Designing a minibinder against an Agarivorans substrate-binding protein

How can a small protein grip a site that mixes greasy side chains, polar groups and exposed backbone? Burying nonpolar surface is favorable, but each polar group stripped of water needs a new partner. Our target, a transporter substrate-binding domain-containing protein from Agarivorans, poses this problem across helices, loops and a strand.

Target sequence: MRSWILSILCLYSFSSLAAIEVSIIGDQGTFSNYQQLLELKGGNPAQISDYQSPYSDRATVSLLLLTQALSYSDLQYSITFVTSPNTGRSLRELKQGNVAVYQADIWESDFDDSTYKSVAIIPKNTFEKGFYVNQGSPLLSQTLTHEQLRELPISVGSTWYQDIAQLQRSGFNNIDKLNRNQSLFGMLSKGRINIAFLEFPNTPDLAIQDSYGSFYPIPNMKIEFQESRHFMVSKQHPHGAEIAQAIDQGLAEIIRLGLVEKAIQQSGVKQQRVSHWQSLSAP

Starting minibinder, 69 residues: MDIPTTIVVFNITLGGLKFKITIVIPKIDDGDKITITISIFIVVTDKDGNKFPLPPIILIFIDDDDDDD

The two are predicted to dock like this:
Amino acid sequence: MRSWILSILCLYSFSSLAAIEVSIIGDQGTFSNYQQLLELKGGNPAQISDYQSPYSDRATVSLLLLTQALSYSDLQYSITFVTSPNTGRSLRELKQGNVAVYQADIWESDFDDSTYKSVAIIPKNTFEKGFYVNQGSPLLSQTLTHEQLRELPISVGSTWYQDIAQLQRSGFNNIDKLNRNQSLFGMLSKGRINIAFLEFPNTPDLAIQDSYGSFYPIPNMKIEFQESRHFMVSKQHPHGAEIAQAIDQGLAEIIRLGLVEKAIQQSGVKQQRVSHWQSLSAP
Amino acid sequence: MDIPTTIVVFNITLGGLKFKITIVIPKIDDGDKITITISIFIVVTDKDGNKFPLPPIILIFIDDDDDDD
Repeated sequence: MRSWILSILCLYSFSSLAAIEVSIIGDQGTFSNYQQLLELKGGNPAQISDYQSPYSDRATVSLLLLTQALSYSDLQYSITFVTSPNTGRSLRELKQGNVAVYQADIWESDFDDSTYKSVAIIPKNTFEKGFYVNQGSPLLSQTLTHEQLRELPISVGSTWYQDIAQLQRSGFNNIDKLNRNQSLFGMLSKGRINIAFLEFPNTPDLAIQDSYGSFYPIPNMKIEFQESRHFMVSKQHPHGAEIAQAIDQGLAEIIRLGLVEKAIQQSGVKQQRVSHWQSLSAP
Repeated sequence: MDIPTTIVVFNITLGGLKFKITIVIPKIDDGDKITITISIFIVVTDKDGNKFPLPPIILIFIDDDDDDD
């Protein structure tokens, strides 16, 4: 009966002899999607070269890239996944040295003296957002200039600091900041706000489907973010320097193989359907 | 007892060949009859950097003791 438990405990004991524990902090949903993605793609991160799946949102594909980077390195390690209720708590635990690495990419401006920053996994001018409106909005069929769009009220969450900063850098002066207690899609559906600044989904028609309805991007209107995104490793963690070096070593190889660019495309971070759209990022 | 997912990687060099051994131990929930699958992957890299994945080794453990205890 308990013989398989003893066998698994022996494997765990063997894993503690693997020299370096790499603790990865994040959320259970992303870890669950990652497990499903691994199983669908054969189970070995080092052998995966196709990131298309039902589980392949940005965070999940980013976690796969992280574990691939480690696998392409010369490090001997074991991965331990640590759940946390939200990103703020995760980064606090990391910066205190309680875990080594965050599960996904982080904006370069969120790094500080307590963190190592990997080479970019999402380069500058790669992460894209659009201007979403309710289905049936006249903005979907009107011909707008970029200058006209910059004058319209654009709604964002009040805590979306990088979105606000990028819109300001791009010459948007009419930024409507919503508090966290307001339903963005509910307000869009009721006409209480008209335009929301959102990531493109990985859907054929670029539509966002929600319980409040369908929302579509204004054609030919996108923002490319001028910041890059990177893996964050704790300087306070006993193995932080070695882990950071291994991630950069592995990233160099998976970038050379074109796998990071492919993952960016297949997770929807850089949406091919809007590749011909002109960016409003420069005023 | 929940045992979290674990990925363990070893690198061994023998005779100019590099062996990368990856062991994947999935999350294990305590309390139900379960089949536990542990996967072992070996990729051999030769002196020229060519990679040769070996067939995976799949260890299957079946907990079927609801009637024995």

All structures and binding outcomes here are a model's predictions, not measurements. Each mutant is made from, and compared with, the best design so far, called the reference.

1. What happens with T6M and N11H? Both lie in the binder's first strand, where Thr6 rests against target Tyr12 and Asn11 hydrogen-bonds to the backbone of target Asp74 and Leu75. Result: Predicted affinity decreases, and the reference stays. The model cannot place the mutant reliably, so no contacts tell us which replacement is responsible.

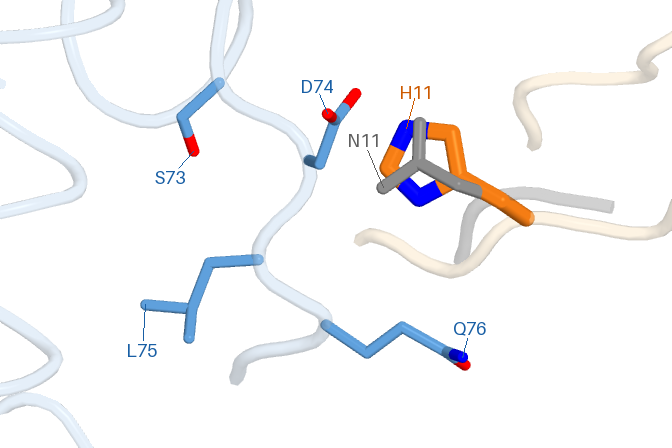
N11H beside target Asp74 and Leu75, with the old side chain gray, the new one orange and target residues blue. The close-ups each come from a single predicted structure, whose polar contacts are dashed; the discussion ignores those that don't recur across predictions.

2. How does the second strand take the charges of T22K and I28E? Binder Thr22 grazes target Asn44, while binder Ile28 lies against target Ile8. Result: The mutant is a far poorer predicted binder and is dropped. No dependable pose emerges. Putting a carboxylate at a hydrocarbon contact may be costly, though the lysine could also contribute.

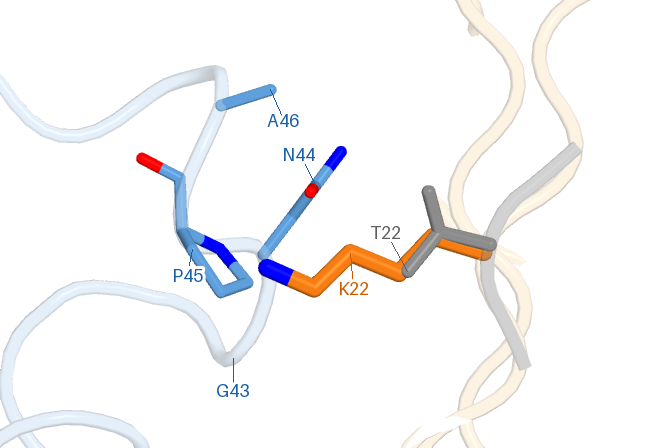
T22K, laid onto the reference's pose, near target Gly43, Asn44 and Pro45.

3. What if the replacements stay nonpolar, as in I7M and I36V? Binder Ile7 touches target Tyr34 and Ile79 and pairs with the latter's backbone. Binder Ile36, in strand three, meets target Trp4 and Ile8. Result: This pair comes out behind in the prediction and is not kept. Its placement is uncertain, but flexible methionine or shorter valine may fit less snugly than isoleucine.

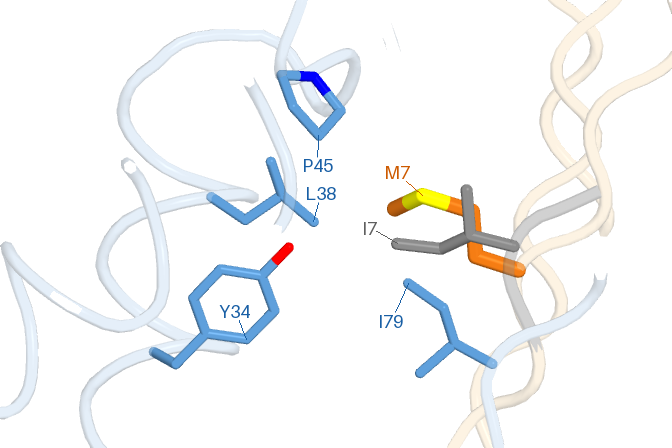
I7M among target Tyr34, Leu38 and Ile79.

4. What do you expect from T5Q with V43K? Binder Thr5, in strand one, hydrogen-bonds to target Gln35 and leans on target Phe81. Binder Val43, in strand three, skims target Asn44 and Gln47. Result: The predicted effect is strongly negative, so the reference stands. There is no trustworthy pose. Both replacements remove beta-branched residues, which favor strands, so the fold itself may suffer.

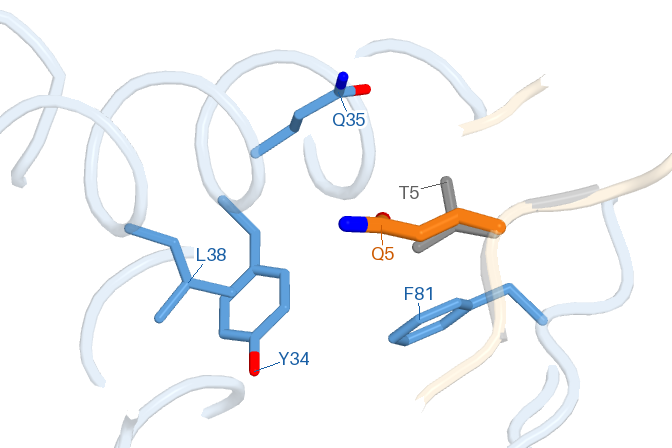
T5Q beside target Gln35 and Phe81.

5. Where do I7V and D65V lead? The first trims a carbon from binder Ile7, which lies against target Tyr34 and Ile79. The second alters a tail residue with no lasting target contact. Result: Predicted affinity decreases sharply, and neither is retained. The binding arrangement is unresolved. Position 7 may need isoleucine's full shape, but we cannot exclude an effect of the tail.

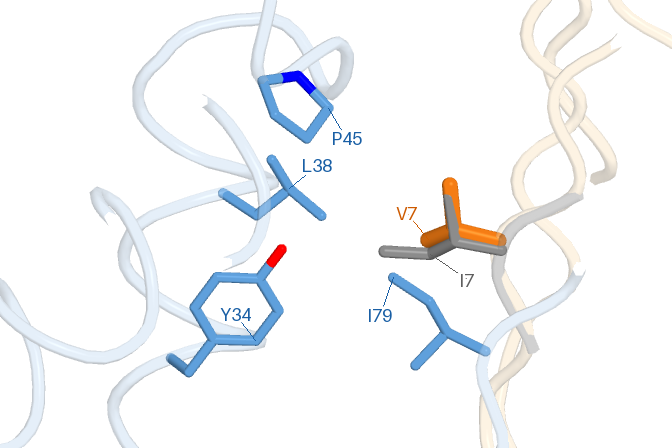
I7V near target Tyr34, Pro45 and Ile79.

6. What about neighboring tyrosines, V9Y and F10Y? In strand one, binder Val9 nestles against target Tyr77 and pairs with its backbone, while binder Phe10 contacts target Phe14 and Ala18. Result: By the model, this mutant is much less likely to bind, and it is discarded. No clear pose forms. A large ring at position 9 might crowd the paired strands.

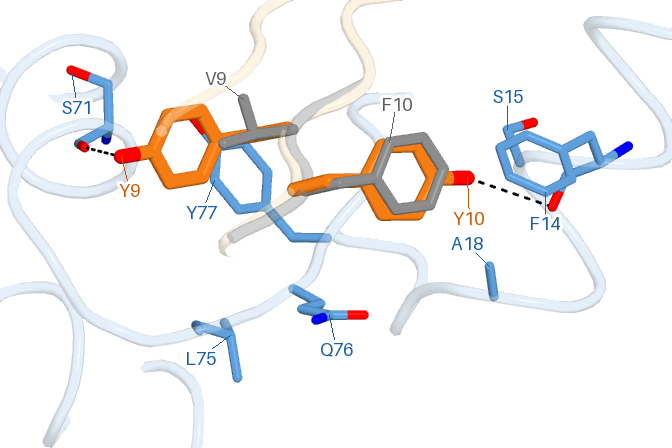
V9Y and F10Y with target Phe14, Ala18 and Tyr77.

7. How do F41L and D69I fare? Binder Phe41, in strand three, covers the target loop of Gly42, Gly43 and Asn44. The binder's terminal Asp69 has no steady partner. Result: The mutant falls far behind in the prediction, leaving the reference unchanged. It cannot be placed with confidence. Glycines expose flat backbone, which plausibly suits a ring better than leucine, although the tail changes too.

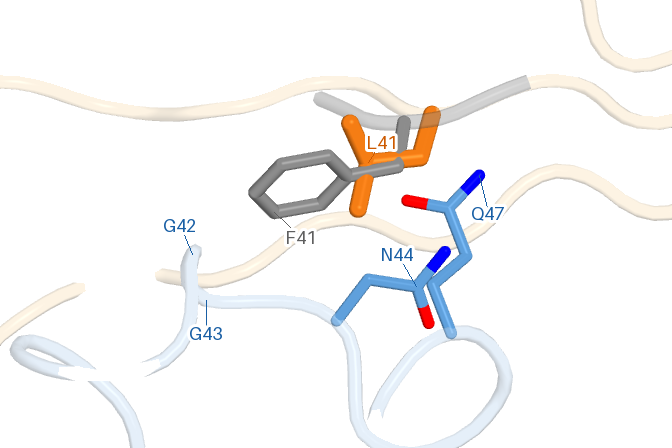
F41L beside target Gly42, Gly43 and Asn44.

8. What follows from V8H and S39R? Binder Val8, in strand one, sits against target Ser15 and Ser78. Binder Ser39, in strand three, makes no lasting contact. Result: Predicted affinity increases, and this mutant becomes the reference. His8 still touches both serines and hydrogen-bonds to Ser78, while Arg39 forms a salt bridge with target Glu39. Binder Ile7 also reaches target Phe81, though binder Asp63 leaves target Trp4. Better matching of polar partners is a likely reason, but neither replacement is isolated.

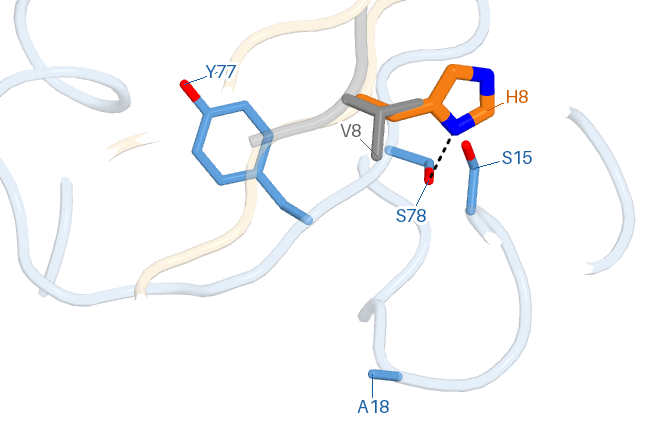
V8H with target Ser15 and Ser78.

9. What does F10Y do alongside D2N? Binder Phe10 now contacts target Ser15 and Ala18, and binder Asp2, in the opening loop, has no regular partner. Result: Predicted affinity is essentially unchanged, and the reference stays. Tyr10 hydrogen-bonds to the backbone of target Ser15, Asn2 remains unengaged, and binder Met1 meets target Ile5. The salt bridge from binder Arg39 disappears, so gains and losses may cancel. This tolerance casts suspicion on V9Y in mutant 6, although the background differs.

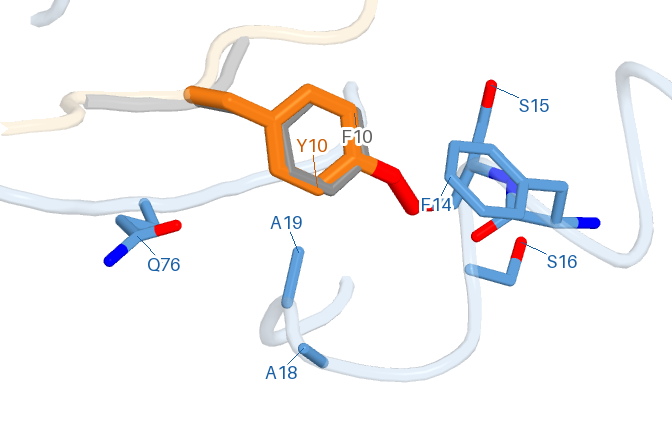
F10Y near target Phe14, Ser15 and Ala18.

10. How do H8N and G31D compare with the reference? Binder His8 touches target Ser15 and hydrogen-bonds to target Ser78, while binder Gly31 sits in a loop without steady contact. Result: A large negative effect is predicted, and the pair is dropped. Asn8 keeps histidine's contacts and Asp31 gains none, though binder Ile7 loses target Phe81. The contacts hardly explain so large a fall; perhaps the loop needs glycine's flexibility.

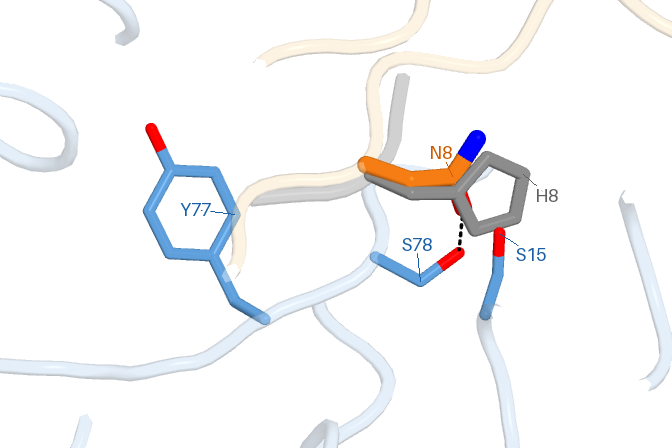
H8N beside target Ser15, Tyr77 and Ser78.

11. What do two valines do, in T22V and F41V? Binder Thr22 brushes target Asn44, and binder Phe41 spans the target loop from Gly42 to Asn44. Result: We get a much poorer predicted binder and keep the reference. The model settles on no pose. As in mutant 7, losing the ring is a plausible cause, again confounded by a second replacement.

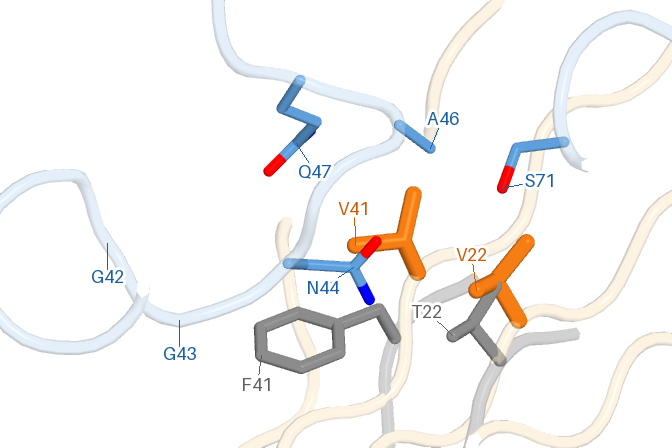
F41V and T22V near target Gly42, Gly43 and Asn44.

12. What comes of T5S with F61N? Binder Thr5 now only grazes target Gln35, Ile79 and Phe81. Binder Phe61, in strand five, rests on target Trp4 and Ser7. Result: The mutant is less likely to bind, by the model, and is set aside. Ser5 stays in light contact and Asn61 still meets Trp4, but the pose shifts. Binder Ile7, His8 and Ile36 lose target Phe81, Ser15 and Ile8, respectively, suggesting generally looser packing.

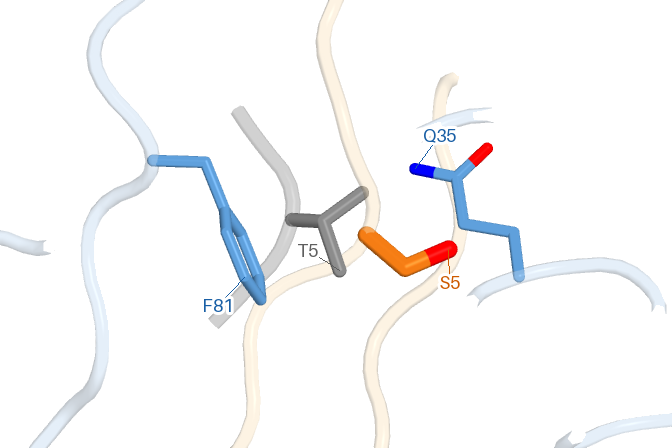
T5S with target Gln35 and Phe81.

13. How much do F19Y and V24I matter? In the binder's second strand, Phe19 has no stable target contact, and Val24 just reaches target Gly43. Result: Predicted affinity decreases steeply, so the reference holds. Tyr19 finds no partner, and Ile24 skims target Leu38, Gly43 and Pro45. Binder Phe10 loses target Ser15, and binder Ile36 loses target Ile8. These modest changes leave the size of the drop unexplained.

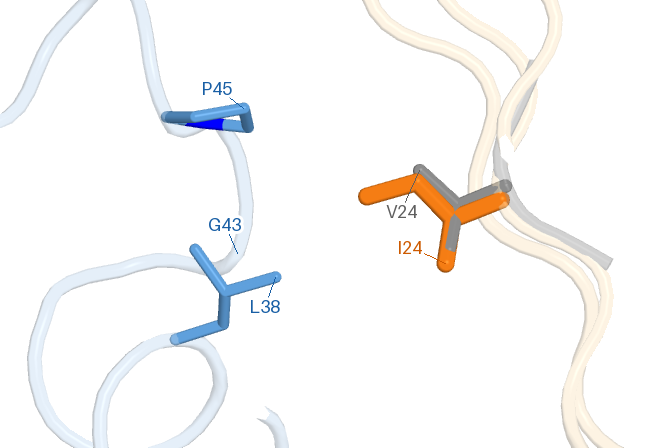
V24I near target Leu38, Gly43 and Pro45.

14. What would you predict for F10R with N11H? Binder Phe10 lies against target Ser15 and Ala18, and binder Asn11 hydrogen-bonds to the backbone of target Leu75. Result: The pair comes out ahead in the prediction, giving a new reference. Arg10 hydrogen-bonds to target Ser78 and the backbone of target Ser15 and Tyr77, while lying along target Ser15 and Ala19. His11 keeps the Leu75 bond, touches target Asp74 and Gln76, and bonds to the latter through its own backbone. Arginine's reach and hydrogen-bond donors probably suit this oxygen-rich patch, but its share cannot be separated from histidine's.

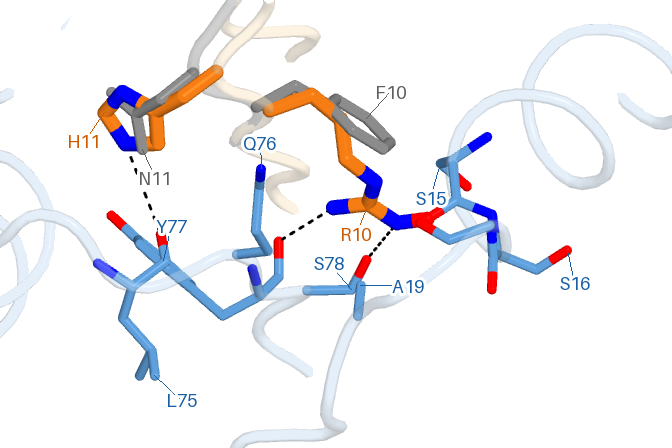
F10R and N11H with target Ser15, Leu75, Gln76, Tyr77 and Ser78.

15. What happens when H11N restores asparagine, together with P26V? Binder His11 engages target Asp74, Leu75 and Gln76, while binder Pro26, in strand two, scarcely meets target Gln35. Result: The predicted effect is positive, and both replacements carry forward. Asn11 keeps the hydrogen bonds to Leu75 and Gln76, and Val26 settles against Gln35. The pose shifts, bringing binder His8, Arg10 and Ile12 against target Phe14, Leu17 and Ser13, respectively. His8 leaves target Tyr12 and Ser15, and Arg10 loses its Ser15 bond. Valine may support the strand better than proline, though the reversion could also matter.

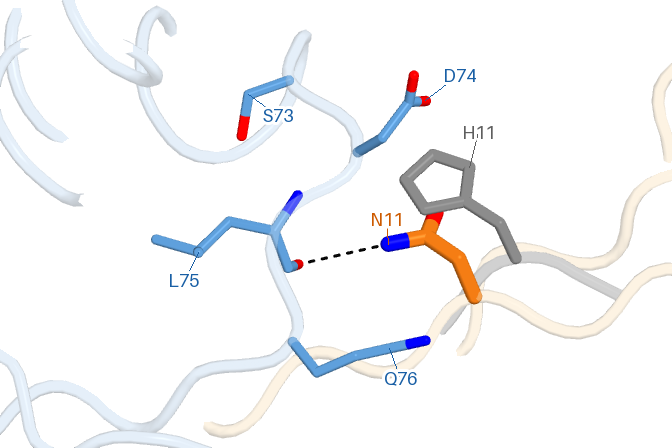
H11N beside target Asp74, Leu75 and Gln76.

Mutant 15 is the best design overall. It is a far better predicted binder than the start, has a confidently modelled interface, and carries V8H, F10R, P26V and S39R.

Final sequence: MDIPTTIHVRNITLGGLKFKITIVIVKIDDGDKITITIRIFIVVTDKDGNKFPLPPIILIFIDDDDDDD

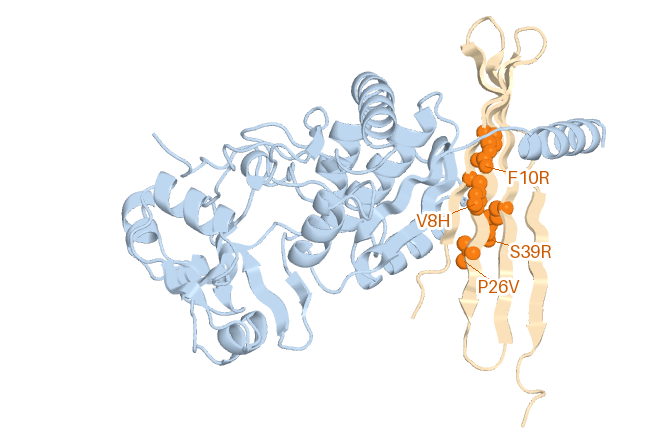
The final complex, with the target pale blue, the binder pale orange and side chains that differ from the start as orange spheres.

What, then, does this target want? The predictions favor a binder strand paired with the target's own, with Ile7 and a compact Val9 bonding to the backbone of target Ile79 and Tyr77. Around them they favor hydrogen-bonding side chains: binder Thr5 for target Gln35, His8 for target Ser78, and Arg10 and Asn11 for exposed target backbone.

Beyond that strand, the favored design sets Val26 against target Gln35, a positive Arg39 opposite target Glu39, and aromatic Phe41 over target Gly43 and Asn44. Nonpolar binder residues, including Phe19, Ile21, Ile23, Ile40 and Ile42, cover the target's N-terminal helix.

The predictions argue against shrinking binder Phe41, reshaping Ile7, replacing Thr5, enlarging Val9 or putting a charge at Ile28. Because every mutant combines two replacements, each of these preferences remains an inference.